The target is a bacterial four helix bundle protein. Its binding site is mostly helical, a stretch of aliphatic and aromatic side chains mixed with polar and charged ones, plus a little of one loop.

Target sequence: MGRTLPTFTGIIDSEIESWSKYKRGLRKEDQEIFDDLFRAARIHLAENFYAMRTIPFESIVISMLIEQRKLIKKLQEQIERSNSIEILT

The starting design is a 78-residue minibinder: SKPFRDMSPAERYRKVDRATARHPESAPTVIGTYLMADYLLRYGAGAPAGRGLAAAFEDGLDEQFDLLAQLDAIAAVQ

Predicted complex (target, then binder):
Amino acid sequence: MGRTLPTFTGIIDSEIESWSKYKRGLRKEDQEIFDDLFRAARIHLAENFYAMRTIPFESIVISMLIEQRKLIKKLQEQIERSNSIEILT
Amino acid sequence: SKPFRDMSPAERYRKVDRATARHPESAPTVIGTYLMADYLLRYGAGAPAGRGLAAAFEDGLDEQFDLLAQLDAIAAVQ
Repeated sequence: MGRTLPTFTGIIDSEIESWSKYKRGLRKEDQEIFDDLFRAARIHLAENFYAMRTIPFESIVISMLIEQRKLIKKLQEQIERSNSIEILT
Repeated sequence: SKPFRDMSPAERYRKVDRATARHPESAPTVIGTYLMADYLLRYGAGAPAGRGLAAAFEDGLDEQFDLLAQLDAIAAVQ
């Protein structure tokens, strides 16, 4: 048997490539952010690998949602710190 | 204010653009959420899972806009 199992890194790279025309239509700043979205799947590589979805994009999108929720929480914490300072003074 | 899902495409783009110009530090979060919602609505809306995920990202945008407005209000006091 000469075939190897596909790596999830390779699956991510294929997904990014399938969107190259969409990405090319974005402003340069947004292109960088588009690439950063897929970083979420790389952060959760093991989870994506063990999930082994028939449509791998499903777990990639969930990884993106998790990372976006984390960033929203950081913004929320920033506001809480700002409000706490105002209340104490 | 008007939910993101009720905005026209042009209104959505302008809202994101203004928010990120005003809050450059939040641009990756806001734009990333917007791009995923836009992508899923264009290419995922034919399936219930895609519509559900798009709604999740749209709700996240409304939450971010609310939080950024709160930051604006705090800054205006100072």

All structures and outcomes here are computed, so they describe predicted interface quality with no experiment behind it. Each variant makes one change to the binder's parent sequence, meaning the best design so far.

## L67->P

If L67->P is made, binding to the target is likely to be poorer. L67 sits in the binder's third helix, against target L75, Q76 and I79. With proline there, the binder cannot be placed reliably. Proline offers less nonpolar reach and lacks the backbone NH that a helix needs, so it probably harms both packing and shape.

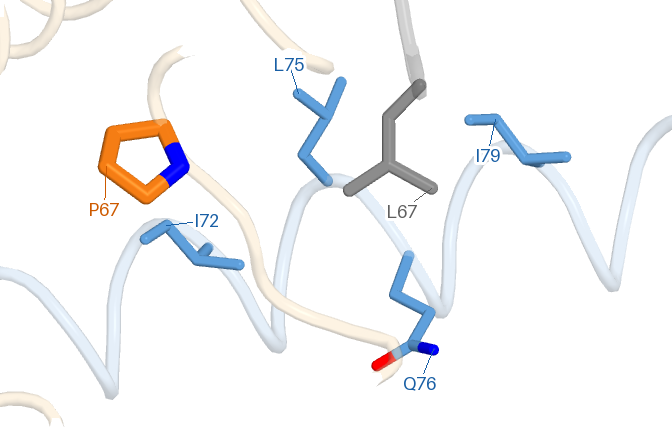
L67->P laid onto the parent's pose, with the old side chain gray, the new one orange, and target I72, L75, Q76 and I79 blue. Only one of the repeated predictions is pictured each time, with dashes for its possible hydrogen bonds; the discussion ignores those that don't recur across predictions.

## L67->R

Computed against the parent sequence, L67->R comes out negative for binding. Arginine suits a helix, yet no dependable bound structure emerges. Its charge is presumably a poor match for target L75 and I79, which leucine covers.

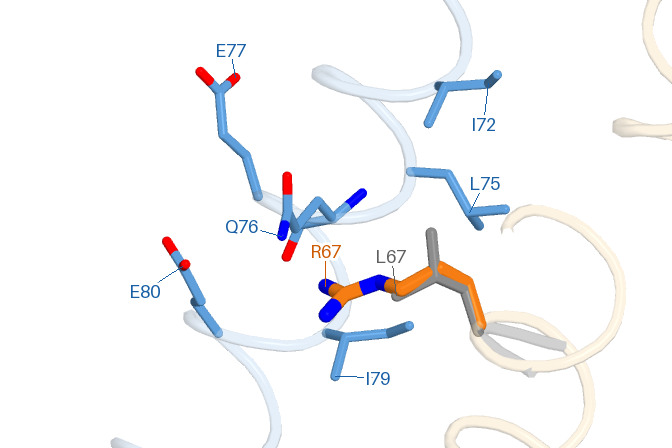
L67->R laid onto the parent's pose, near target I72, L75, Q76, E77, I79 and E80.

## L68->N

The L68->N variant is predicted to be a worse binder than the parent sequence. L68, next along the third helix, rests against target L75. Asparagine leaves the binding mode uncertain, plausibly because a small polar amide cannot replace a leucine-to-leucine contact.

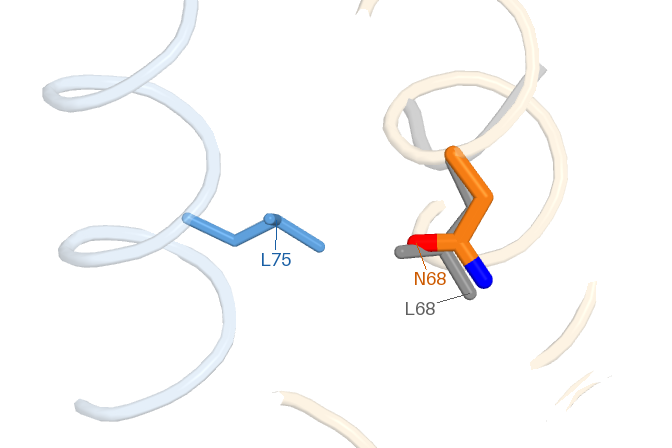
L68->N laid onto the parent's pose, beside target L75.

## L67->F

Should L67->F be adopted, the target is expected to be held more weakly. Phenylalanine keeps the position hydrophobic, but the complex is no longer modelled with confidence. The surface formed by target L75, Q76 and I79 seems to care about shape too, preferring branched leucine to a flat ring.

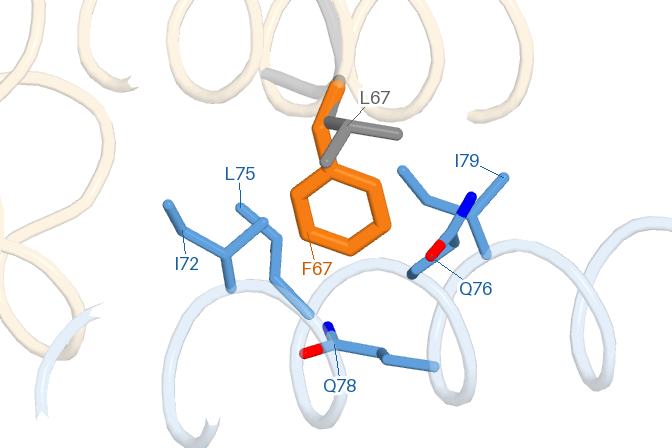
L67->F laid onto the parent's pose, near target I72, L75, Q76, Q78 and I79.

## G32->F

The G32->F variant's predicted affinity is lower than that of the parent sequence. G32, in the binder's second helix, only grazes target I33, L37 and Q68. That might look like a gap to fill, but phenylalanine yields no reliable complex. Glycine may be what lets the helix lie this close.

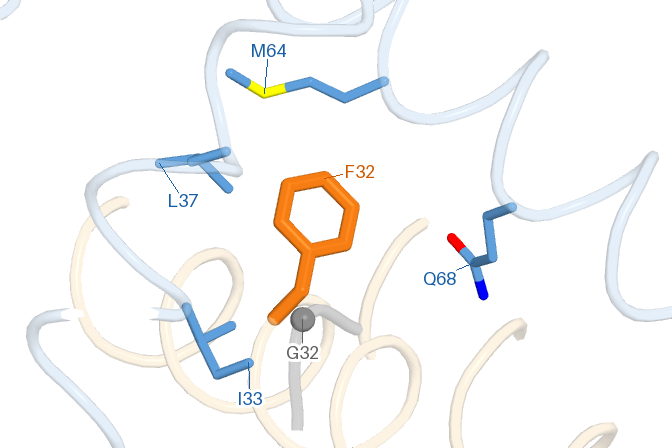
G32->F with target I33, L37, M64 and Q68.

## A49->I

For A49->I, the prediction is improved binding relative to the parent sequence. A49 lies in a binder loop and makes no lasting contact, whereas isoleucine reaches target E58. Glutamate has nonpolar carbons below its charged tip, and covering them may usefully extend the interface. I49 joins the parent sequence.

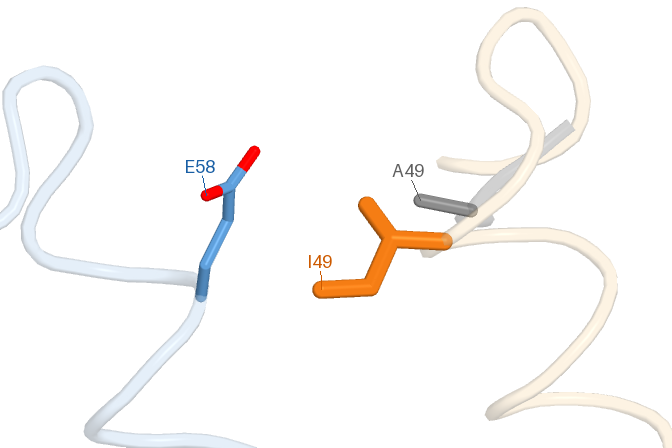
A49->I with target E58.

## I74->T

With I74->T, binding is likely to be poorer. In the parent, I74 near the end of the third helix leans on target N83. Threonine holds no steady contact, and binder E63 also loses its packing against target I72. The smaller, more polar side chain may loosen the seating of this helix.

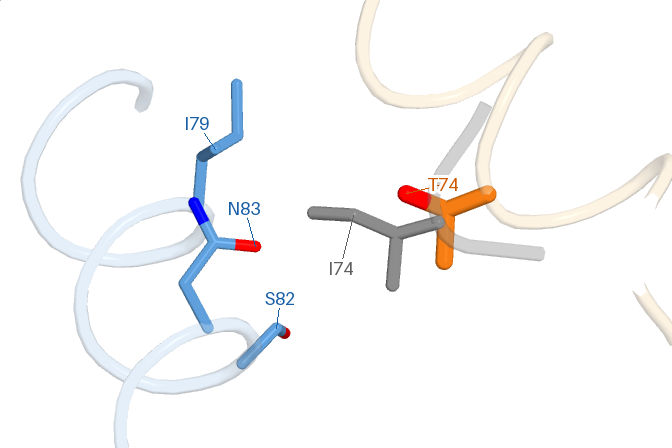
I74->T with target I79, S82 and N83.

## F57->L

Computed against the parent sequence, F57->L is strongly negative for binding. From the third helix, F57 spreads across target V61, M64, L65 and Q68. Leucine gives no trustworthy bound arrangement. Although it is hydrophobic, it probably cannot span this patch as the ring does.

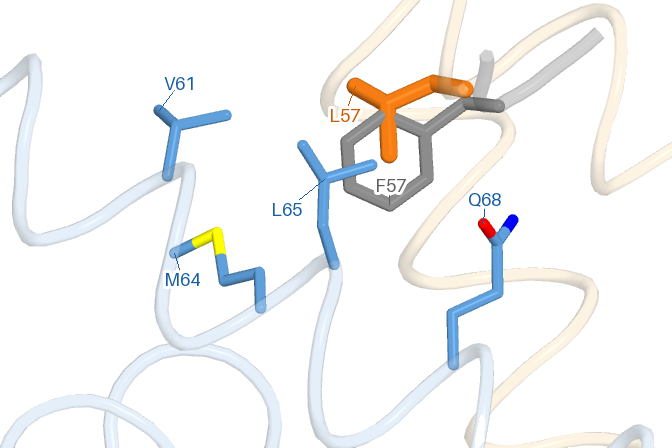
F57->L with target V61, M64, L65 and Q68.

## L67->W

The L67->W variant is modelled as a far worse binder than the parent sequence. Leucine's fit against target L75, Q76 and I79 gives way to an uncertain placement, perhaps because the indole is too bulky. With proline, arginine and phenylalanine also ranking lower, the position appears to favor a moderately sized, helix-friendly aliphatic residue.

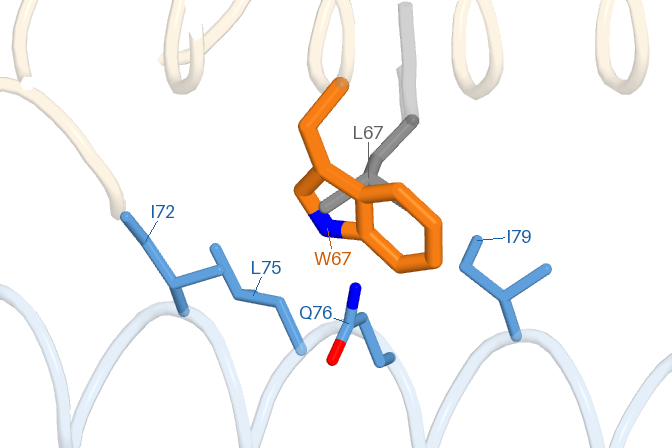
L67->W with target I72, L75, Q76 and I79.

## T29->V

Should T29->V be adopted, a weaker hold on the target is predicted. This second-helix position touches target L71 with either side chain, so the differences lie elsewhere. Binder T33 trades its hydrogen bond to target Q68 for simple packing, while binder S26 and M36 pick up target L71 and F57, respectively. The lost hydrogen bond may outweigh the added contacts.

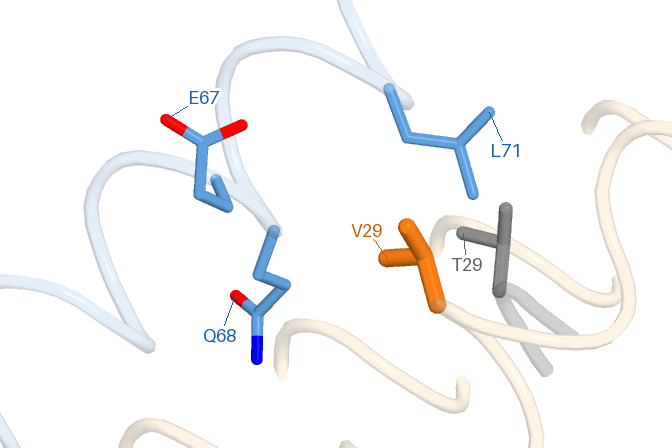
T29->V with target E67, Q68 and L71.

## Q64->D

The computed affinity of the Q64->D variant is far lower than that of the parent sequence. Q64, in the third helix, lies against target I72, and with aspartate no convincing complex forms. Aspartate is shorter, charged and less comfortable in a helix, any of which could hurt beside an isoleucine.

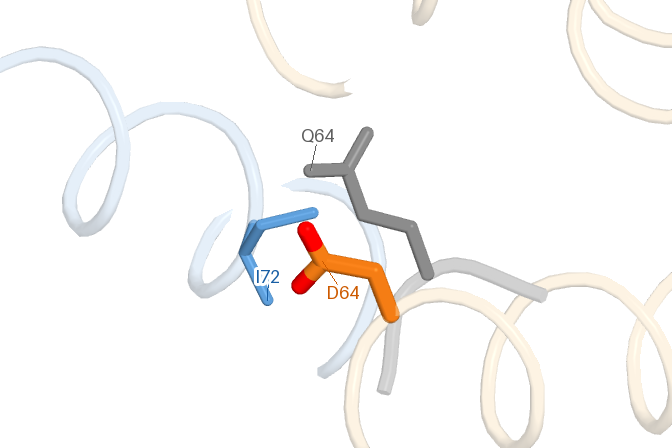
Q64->D with target I72.

## Q64->Y

For Q64->Y, predicted binding improves on the parent sequence. Tyrosine keeps the contact with target I72 and adds target L75, suggesting that its ring covers this nonpolar stretch better than glutamine does. Elsewhere, the backbones of binder P28 and T29 gain hydrogen bonds to target Q68, and binder D17 recovers a salt bridge with target R27 seen in the starting design. Y64 is carried forward with I49.

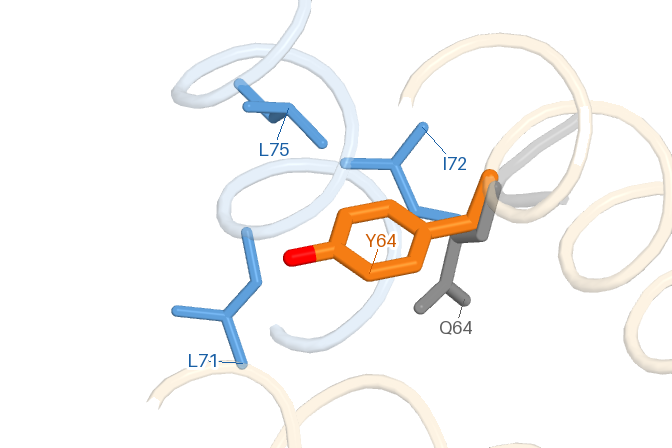
Q64->Y with target L71, I72 and L75.

## Y39->I

If Y39->I is made, binding is likely to be better. Y39, in the second helix, hydrogen-bonds to target W19 and sits among target W19, Y22 and F57. Isoleucine gives up the hydrogen bond and target F57, stays against W19 and Y22, and reaches target F34. One reading is that this aromatic cluster more easily accommodates something smaller than another ring. I39 enters the parent sequence.

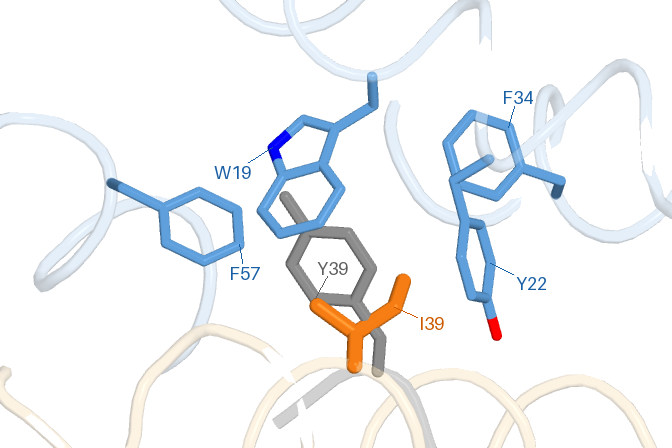
Y39->I with target W19, Y22, F34 and F57.

## I39->S

Computed against the parent sequence, I39->S is about flat for binding. Serine still meets target W19 and Y22 but loses F34. Meanwhile binder D38 and R42 gain packing against target Y22, and binder L35 against target D30. These neighbors may compensate, or shedding the tyrosine ring may matter more than what replaces it. The parent keeps I39.

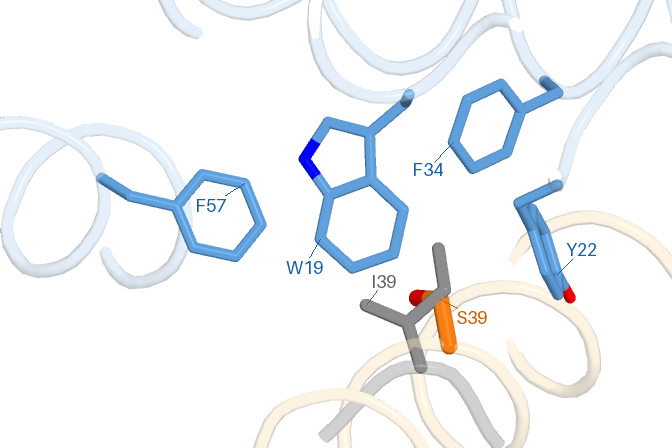
I39->S with target W19, Y22, F34 and F57.

## P28->Q

The P28->Q variant is predicted to be about as good a binder as the parent sequence. Early in the second helix, both residues hydrogen-bond to target Q68 through the backbone, which probably explains why the side chain makes little difference. P28 stays.

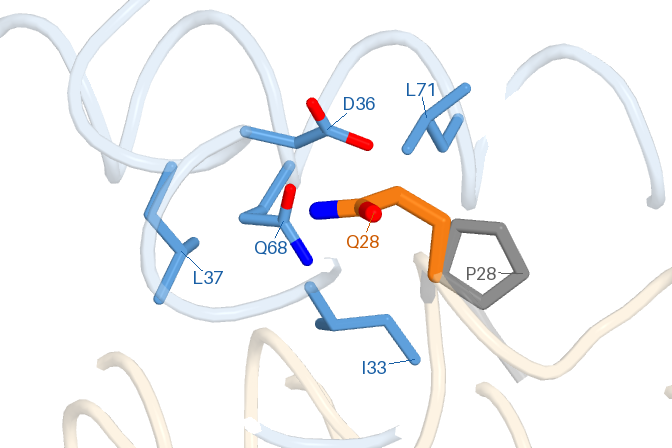
P28->Q with target I33, D36, L37, Q68 and L71.

## I31->G

Should I31->G be adopted, the target is expected to be held far more weakly. I31, in the second helix, nestles against target D30 and I33, while glycine merely brushes I33. Binder L35 gains contact with target I33, and binder R42 with target Y22, but the backbone hydrogen bond from binder P28 to target Q68 disappears. Glycine likely leaves a hollow and makes the helix more flexible. I31 is retained.

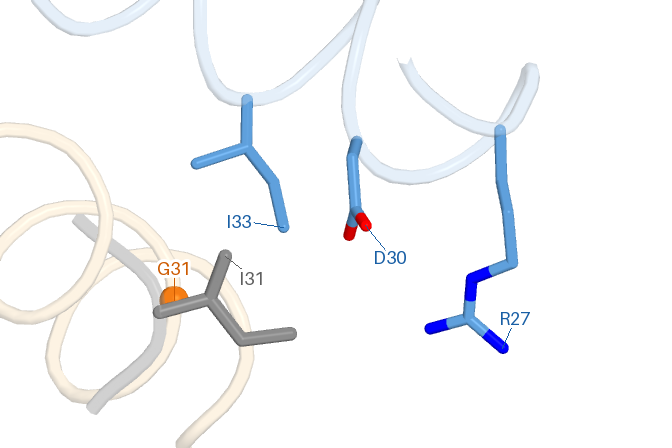
I31->G with target R27, D30 and I33.

## The best design

The top-ranked design combines A49->I, Q64->Y and Y39->I. It is predicted to bind far better than the start, with a confidently modelled interface.

Its sequence: SKPFRDMSPAERYRKVDRATARHPESAPTVIGTYLMADILLRYGAGAPIGRGLAAAFEDGLDEYFDLLAQLDAIAAVQ

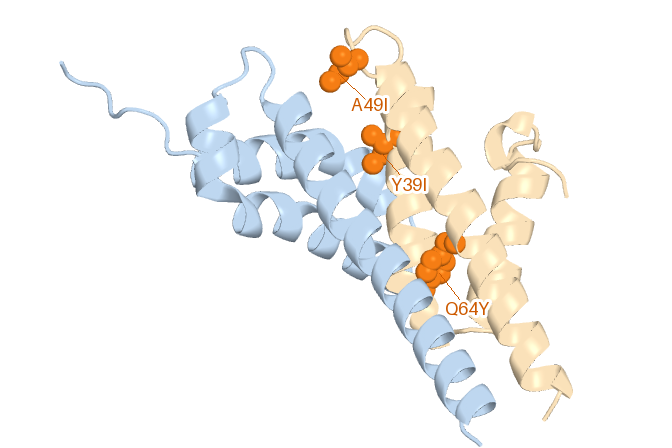
The whole final complex, with the target pale blue, the binder pale orange, and the changed side chains I39, I49 and Y64 as orange spheres.

## What this target wants

The predictions favor well-fitted nonpolar packing from two binder helices. On the third helix, that means aromatic rings at F57, over target V61, M64 and L65, and at Y64, over target I72 and L75, followed by leucines at 67 and 68 around target L75. Isoleucine is preferred to alanine at loop position 49, beside target E58. It is also preferred to threonine at 74, although I74 is not among the final contacts.

On the second helix, they favor isoleucine at 31 against target D30 and I33, glycine over a bulky ring at 32, and isoleucine or serine over tyrosine at 39. Binder L35 and M36 add further packing, though neither is varied here. Target Q68 is a polar anchor, hydrogen-bonded to binder T33 and the backbone at 28 and 29. Position 28 tolerates glutamine, while 29 does better with threonine than valine. Salt bridges from binder D17 and E63 to target R27 and R69 are also modelled, but untested.

The predictions argue against proline, arginine or large rings at binder position 67, asparagine at 68, and especially aspartate at 64 or trimming the side chains at 31 and 57.